# A minibinder for an ABC-type xenobiotic transporter

The target is the nucleotide-binding region of a eukaryotic ABC-type xenobiotic transporter, a pump that uses ATP to move foreign compounds across membranes.

Target sequence: MPSLTESKLKVPKIDPYSKNGIQPTDFSANLEFRNVNFSYPTRKSVEVLKKFSLLIREGQTVALCGPSGSGKSTIVNLILRFYDPVGGSITLGDYDLKALNISWLRSKIGIVSQEPVLFSGSIAKNIEYGHENVTFPDIVAAAKMANAHDFISKLPLGYDTLVGERGAQLSGGQKQRIAIARALIRDPKILLLDEATSALDAESEAIVQEALDKVLL

The starting minibinder has 66 residues: GREDAAKEVARKYLGKFPSLRIQDQEVVARGPFLIVVKAYHAKSGEYPVINVIVSDEAVQEELRRQ

In silico complex, binder last:
């Protein structure tokens, strides 16, 4: 008989669909790294974070500067709990991230990416992506916050306009506004700005500024 | 030095936001660099703190430009 391998006995990977974990209804959105050590499982000899500490108070913004695949991705991966720290702890409010429901945790975090990716489907579907029980007024409200409503409403099919590979040709600024609406419809407590303006024209930079203004107010 | 380059990366990024006026920058960690930026937000009249994480790669790119 073949022996059981370590793969059959390993601790399960973090399951984003698990119903386990706490979903607090009343919490502070302070995010804290306390002396975090981290190495990726594939390169354990390379310590990416060494006693890393960070306190993000509720309402503070985090900007991430650097190329894709850089060390900044490690911070995002840990905040979104794609990985757990090797040492130290990461908390949201009074809760260790390990105690929280993963889907709930991620619903409190908005990410504005440098190069937004729109999925094949309608503009409405792109804005509501990942949410349950989203109404059309919610989608319109998010689009208005992102300064996307005016251009969307001028399209012949409006919010039903198909986008993505075979859809309408949108400018980079228009794609960014849709992506910002997606980030804001979650009503995030923490907003991550992943160099969202670095390759955009002046209109697109103004849109990221508007998102920042709304988070700061 | 490397700290000055990290601050310049943060300054260039935040300079894209005309509503923000940087008041102070403090490097509080390395590997990656963590820069606590105190700014004035003209539209709200508030003084937000923006935490800027600057990768070693971005720092090296900035040093090459200088």
């Amino acid at each position: 008989m073949p022996s059981l391998t370590e793969s059959k006995l390993k601790v399960p990977k973090i399951d984003p669909y698990s119903k386990n974990g706490i979903q607090p209804t009343d919490f502070s959105a302070n995010l804290e790294f306390r002396n975090v050590n981290f190495s990726y499982p594939t390169r354990k000899s390379v310590e990416v974070l060494k006693k890393f500490s960070l306190l993000i108070r509720e309402g503070q913004t985090v900007a991430l500067c650097g190329p894709s695949g850089s060390g900044k991705s490690t911070i995002v991966n840990l905040i979104l709990r794609f990985y757990d720290p090797v040492g130290g702890s990461i908390t949201l409010g009074d809760y260790d991230l390990k105690a929280l429901n993963i889907s709930w945790l991620r619903s409190k975090i908005g990410i504005v990416s440098q190069e937004p990716v729109l999925f094949s489907g309608s503009i409405a579907k792109n804005i509501e992506y990942g949410h349950e029980n989203v109404t059309f007024p919610d989608i319109v409200a998010a689009a208005k916050m992102a300064n996307a409503h005016d251009f969307i409403s001028k399209l012949p099919l409006g919010y039903d306009t198909l986008v993505g590979e075979r859809g309408a040709q949108l400018s980079g600024g228009q794609k960014q506004r849709i992506a910002i609406a997606r980030a804001l419809i979650r009503d995030p407590k923490i907003l991550l700005l992943d160099e969202a303006t670095s390759a955009l024209d002046a209109e697109s930079e103004a849109i990221v500024q508007e998102a920042l203004d709304k988070v700061l107010l | 030095g490397r700290e000055d380059a990290a601050k310049e990366v943060a300054r260039k990024y935040l300079g894209k936001f005309p509503s923000l006026r940087i008041q102070d920058q403090e490097v509080v960690a390395r590997g990656p660099f963590l820069i606590v930026v105190k700014a004035y937000h003209a539209k709200s009249g508030e003084y937000p703190v923006i935490n800027v994480i600057v990768s070693d790669e971005a720092v090296q790119e900035e040093l090459r430009r200088q």

The site centres on a target strand running from T61 to C65. On one side lie the target's hydrophobic F52, L54 and I75, and on the other a helix bearing E205, Q209, L212, D213 and L216. The binder lays its third strand alongside the central one. None of these binders has been made or assayed, so all structures and outcomes are predictions.

## 1. E57->T

Binder E57, in the second helix, rests against target loop residues P67 and S70. With threonine there, the candidate scores below the starting design. It has no reliable pose, so the cause is uncertain, though a short, branched side chain may suit the helix less well.

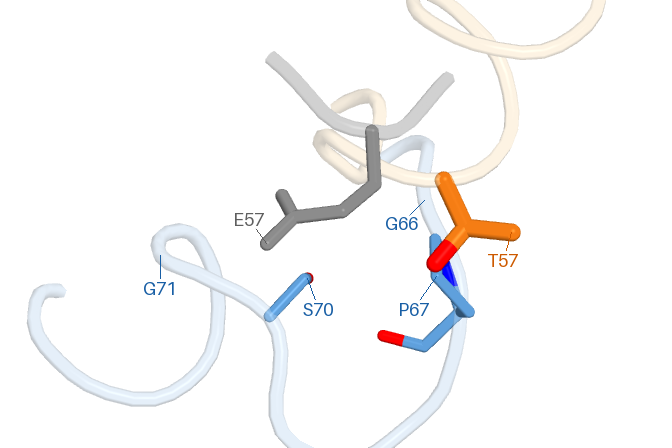
E57->T is overlaid on the earlier pose, with the old side chain gray, the new one orange and target residues, including P67 and S70, blue. Only one of the repeated predictions is pictured each time, with dashes for its possible hydrogen bonds; some don't hold up in repeat predictions, and the text doesn't count them.

## 2. P48->V

Valine replaces binder P48, a loop residue touching target L216. The candidate scores far below the running best and cannot be placed with confidence. Proline restricts the backbone, so it may help shape the approach to the third strand.

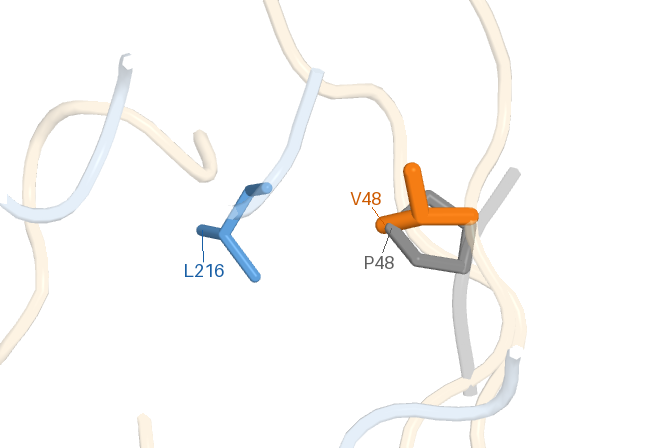
P48->V is shown beside target L216.

## 3. Y13->W and V54->I

Binder Y13, in the first helix, lies against target A63, C65 and E195, while V54 in the third strand grazes C65. The pair scores about level with the running best and is not kept. W13 retains A63 and C65 and trades E195 for L193, and I54 remains peripheral. Another aromatic ring seems able to cover this patch.

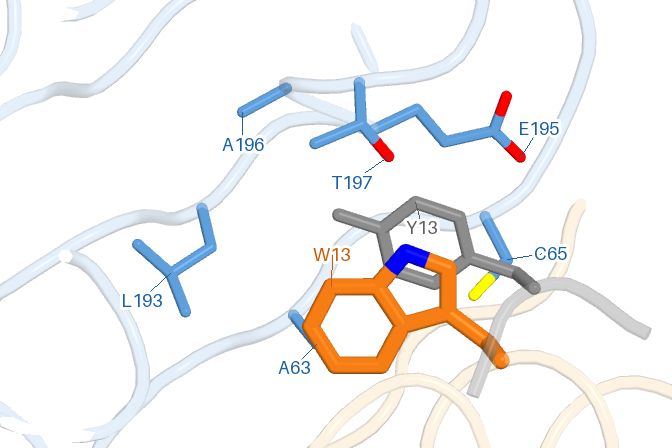
Y13->W is shown with target A63, C65, L193 and E195.

## 4. Y13->N

The same tyrosine, covering target A63, C65 and E195, now becomes asparagine. This mutation scores far below the running best, and no dependable pose emerges. A small polar amide probably cannot supply the broad surface that tyrosine and tryptophan share.

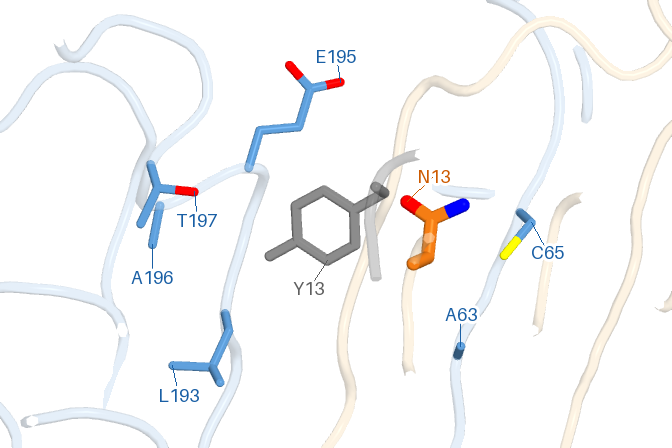
Y13->N appears near target A63, C65, L193 and E195.

## 5. N51->K

Binder N51, in the third strand, contacts target L54 and V62, hydrogen-bonds to target Q60, and pairs its backbone with T61 and A63. Lysine here scores far below the running best. The pose is unresolved, but a long, charged chain plausibly fits poorly where the strands meet.

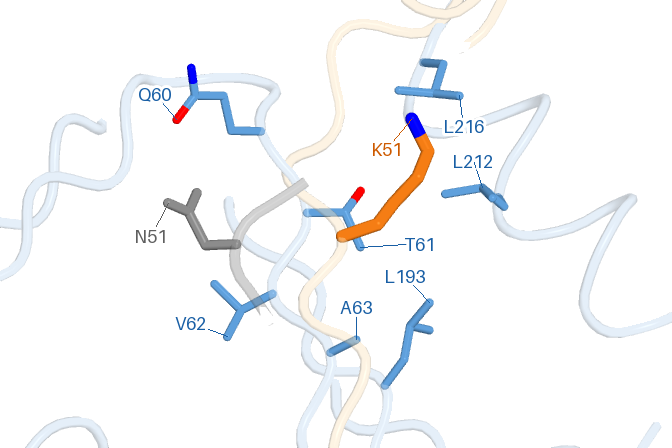
N51->K is overlaid on the earlier pose beside target Q60, T61, V62 and A63.

## 6. Q60->E

The binder's own Q60, in its second helix, has no lasting contact with the target. Glutamate scores above the starting design, making this candidate the running best. E60 also stays clear of the target, although binder P32 now meets target I75 and binder E46 meets target L217. Any benefit is presumably indirect, since local contacts do not explain it.

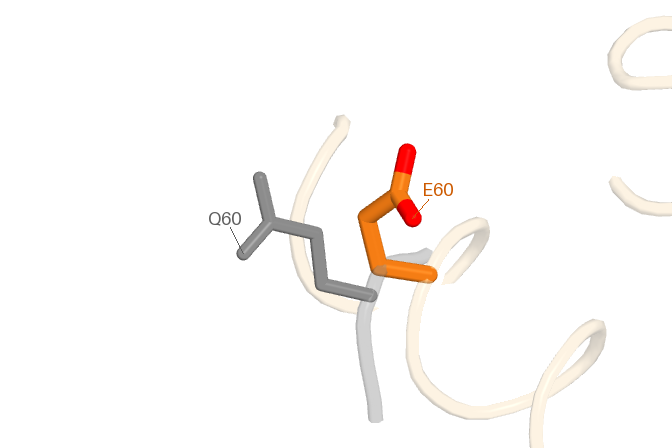
Binder Q60->E is shown with no target residue near enough to draw.

## 7. S55->H

Binder S55, just past the third strand, shares a backbone hydrogen bond with target C65. The histidine candidate scores far below the running best. Its backbone bonds to target L64 and G66 instead, the pose shifts, and binder Y13 loses target A63 and E195. The ring is probably too bulky for the original strand pairing.

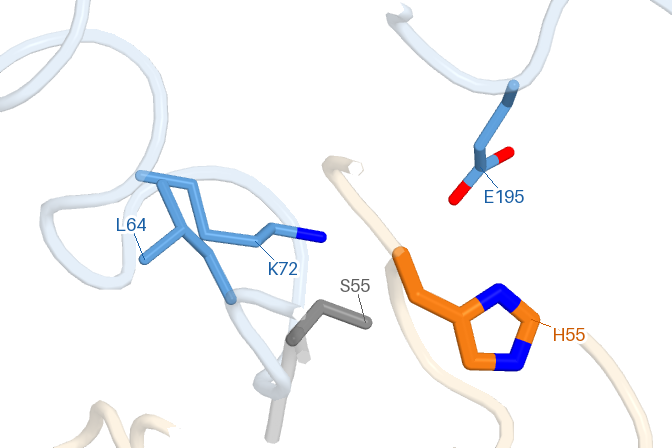
S55->H is shown near target L64, K72 and E195, with the old binder overlaid on the new pose.

## 8. L34->V and V36->L

In the binder's second strand, L34 leans on target L54, while V36 has no steady partner. Exchanging the two side chains scores far above the running best, and both mutations are carried forward with E60.

V34 touches both F52 and L54 on the target, while L36 only brushes target Q60. Farther away, binder K16 gains a salt bridge to target E205 and contact with Q209, and binder I50 meets target T61. Redistributing bulk may let the whole sheet settle better, but neither mutation can be credited alone.

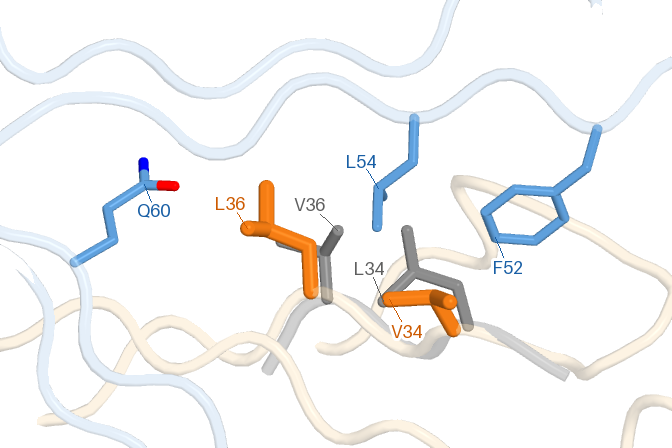
L34->V and V36->L are shown with target F52, L54 and Q60.

## 9. S19->I and S55->Q

Both binder serines sit in loops, S19 hydrogen-bonding to target D213 and S55 to the backbone of target C65. Together the mutations score far below the running best and leave no trustworthy pose. Isoleucine has no hydroxyl to offer, and glutamine may crowd position 55, so either could be responsible.

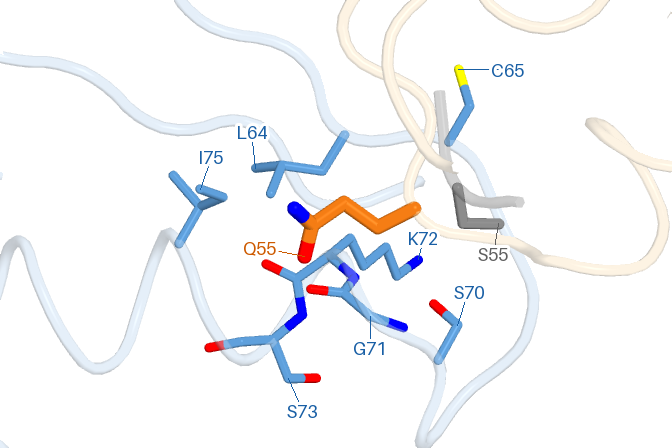
S55->Q is overlaid on the earlier pose near target L64, C65, S70 and K72.

## 10. E57->F

Phenylalanine takes the place of binder E57, beside target P67 and S70. The result scores far below the running best. F57 keeps both contacts, but distant binder residues S44 and E46 lose target L217. Since threonine also fares poorly, glutamate's charge or flexibility may matter, though the local contacts do not show how.

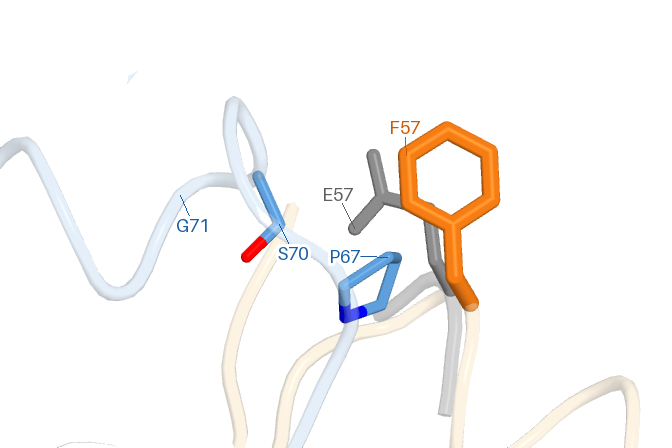
E57->F appears beside target P67, S70 and G71.

## 11. H41->Y and I53->F

Binder H41, in the second strand, hydrogen-bonds to target D213 and touches L217. Binder I53, in the third, nestles against target V62, L64 and I75. This candidate scores far below the running best.

Y41 loses the D213 bonds and only skims L216. F53 preserves the strand pairing and adds target F52, L54 and I56 to its neighbours. More contact need not mean a better fit: either larger ring could disturb how the binder sits.

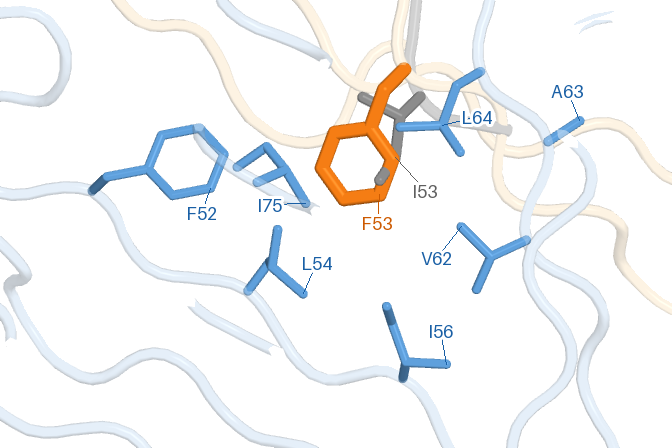
I53->F is shown among target F52, L54, I56, V62, L64 and I75.

## 12. Y13->I and P48->F

Binder Y13 covers target A63, C65 and E195, and P48 now only grazes target L216. Mutating both yields a candidate that scores far below the running best. I13 keeps only C65, while F48 reaches L216 and L217. Lost aromatic coverage, lost proline rigidity or both may outweigh that added packing.

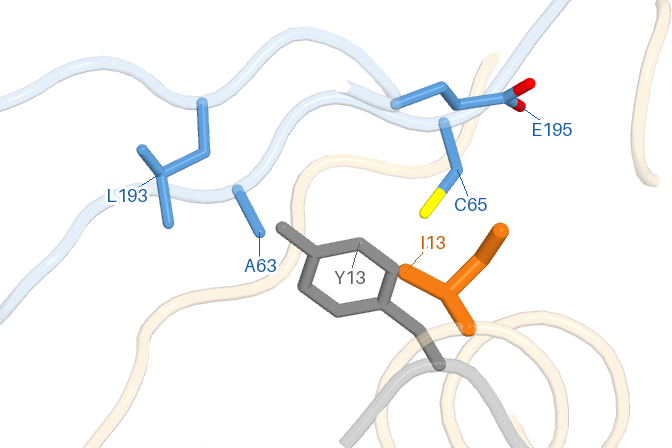
Y13->I is shown with target A63, C65, L193 and E195.

## 13. K16->H and H41->R

Binder K16, in the first helix, forms a salt bridge with target E205, and binder H41 bonds to target D213. The double mutation scores below the running best. H16 contacts target Q209 but gives up the bridge, while R41 forms one with D213. The new ion pair apparently fails to offset the losses, which include packing by binder F17, P18 and L20.

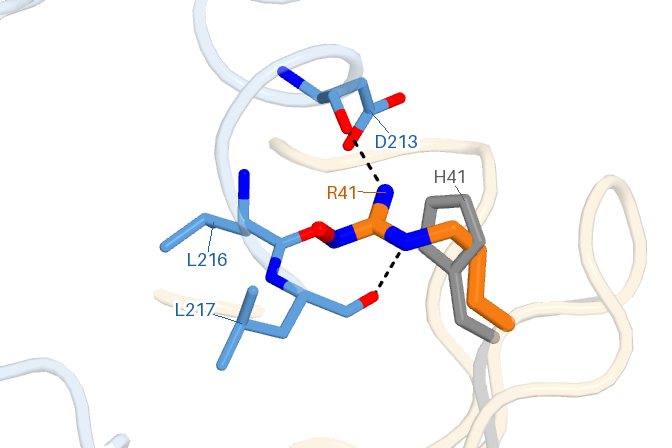
H41->R appears beside target D213, L216 and L217.

## 14. S19->N and H41->N

Binder S19 and H41 both hydrogen-bond to target D213. With asparagine at each, the candidate scores roughly even with the running best, which stays in place. N19 bonds to D213 and rests against it, whereas N41 hardly reaches the target. The histidine's bonds thus seem dispensable, at least when N19 engages the aspartate.

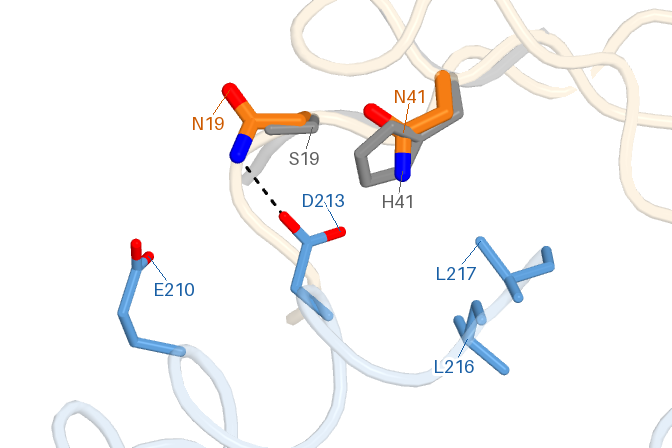
S19->N and H41->N are shown with target E210, D213, L216 and L217.

## 15. L20->F and V52->L

Binder L20, in the first strand, touches target L216, and binder V52, in the third, lightly meets target A63 and C65. Enlarging both scores below the running best. F20 keeps L216 and L52 packs more closely, but binder K16 loses target E205 and Q209. The extra bulk may nudge the first helix away.

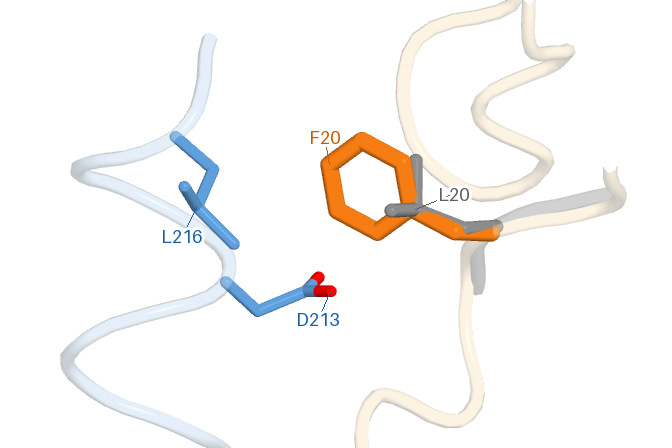
L20->F is shown near target D213 and L216.

## 16. Y13->T and P32->Y

Binder Y13 spans target A63, C65 and E195, while the binder's loop residue P32 sits against target F52. This pair scores far below the running best. T13 retains only C65. Y32 leaves F52 for target V48, L49, G71 and I75, hydrogen-bonding to the G71 backbone. A cost from losing the ring at position 13 would fit the earlier candidates, although Y32 may contribute.

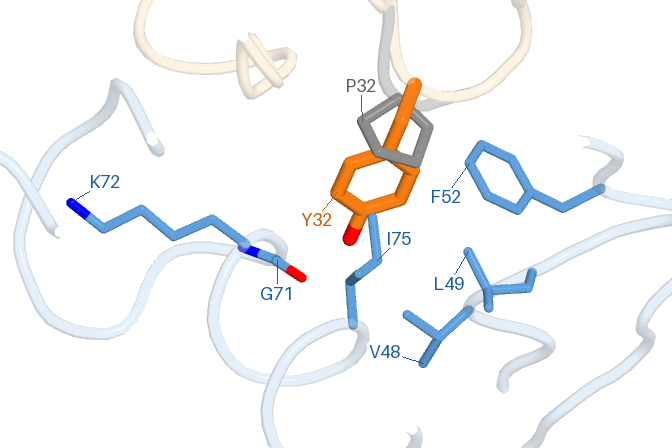
P32->Y appears among target V48, L49, F52, G71 and I75.

## 17. R30->E

Binder R30 lies in a loop, in marginal contact with target F52. Reversing its charge scores about the same as the running best, and the mutation is not retained. E30 is equally marginal, suggesting that charge matters little here.

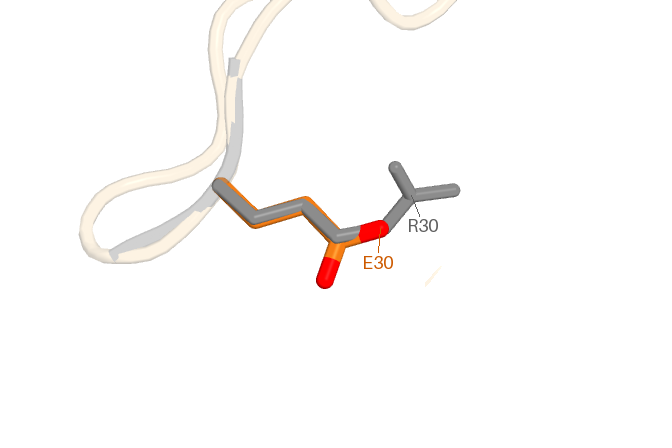
R30->E is shown with no target residue close enough to draw.

## What this target wants from a binder

The best design overall is candidate 8, which carries L34->V, V36->L and Q60->E. It scores far above the start, and its interface is predicted with confidence.

Final sequence: GREDAAKEVARKYLGKFPSLRIQDQEVVARGPFVILVKAYHAKSGEYPVINVIVSDEAVEEELRRQ

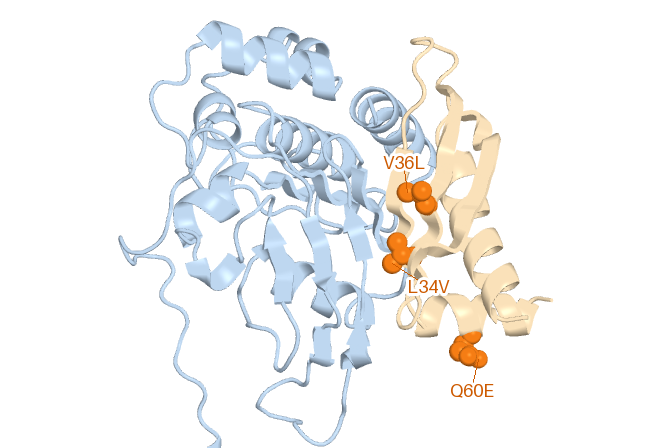
The final complex shows the target in pale blue, the binder in pale orange and the side chains that differ from the start as orange spheres.

The predictions favor a binder that pairs backbone to backbone with target T61, A63 and C65, with asparagine at position 51, isoleucine at 53 and a small serine at 55. On one flank, they favor the combination of V34 and L36, with the valine against target F52 and L54. On the other, they favor an aromatic ring at binder position 13 over target A63 and C65. Along the target helix, the preferred design sets a positive K16 opposite E205, hydrophobic F17 and L20 against L216, and a hydrogen-bonding residue at 19 beside D213.

They also favor keeping the binder's P48 and its glutamates at 57 and 60, while position 30 tolerates either charge. The changes to avoid are removing the ring at 13, placing lysine at 51 and adding bulk at 55. Larger side chains often reach more of the target, but in these models that gain tends to come with lost contacts elsewhere.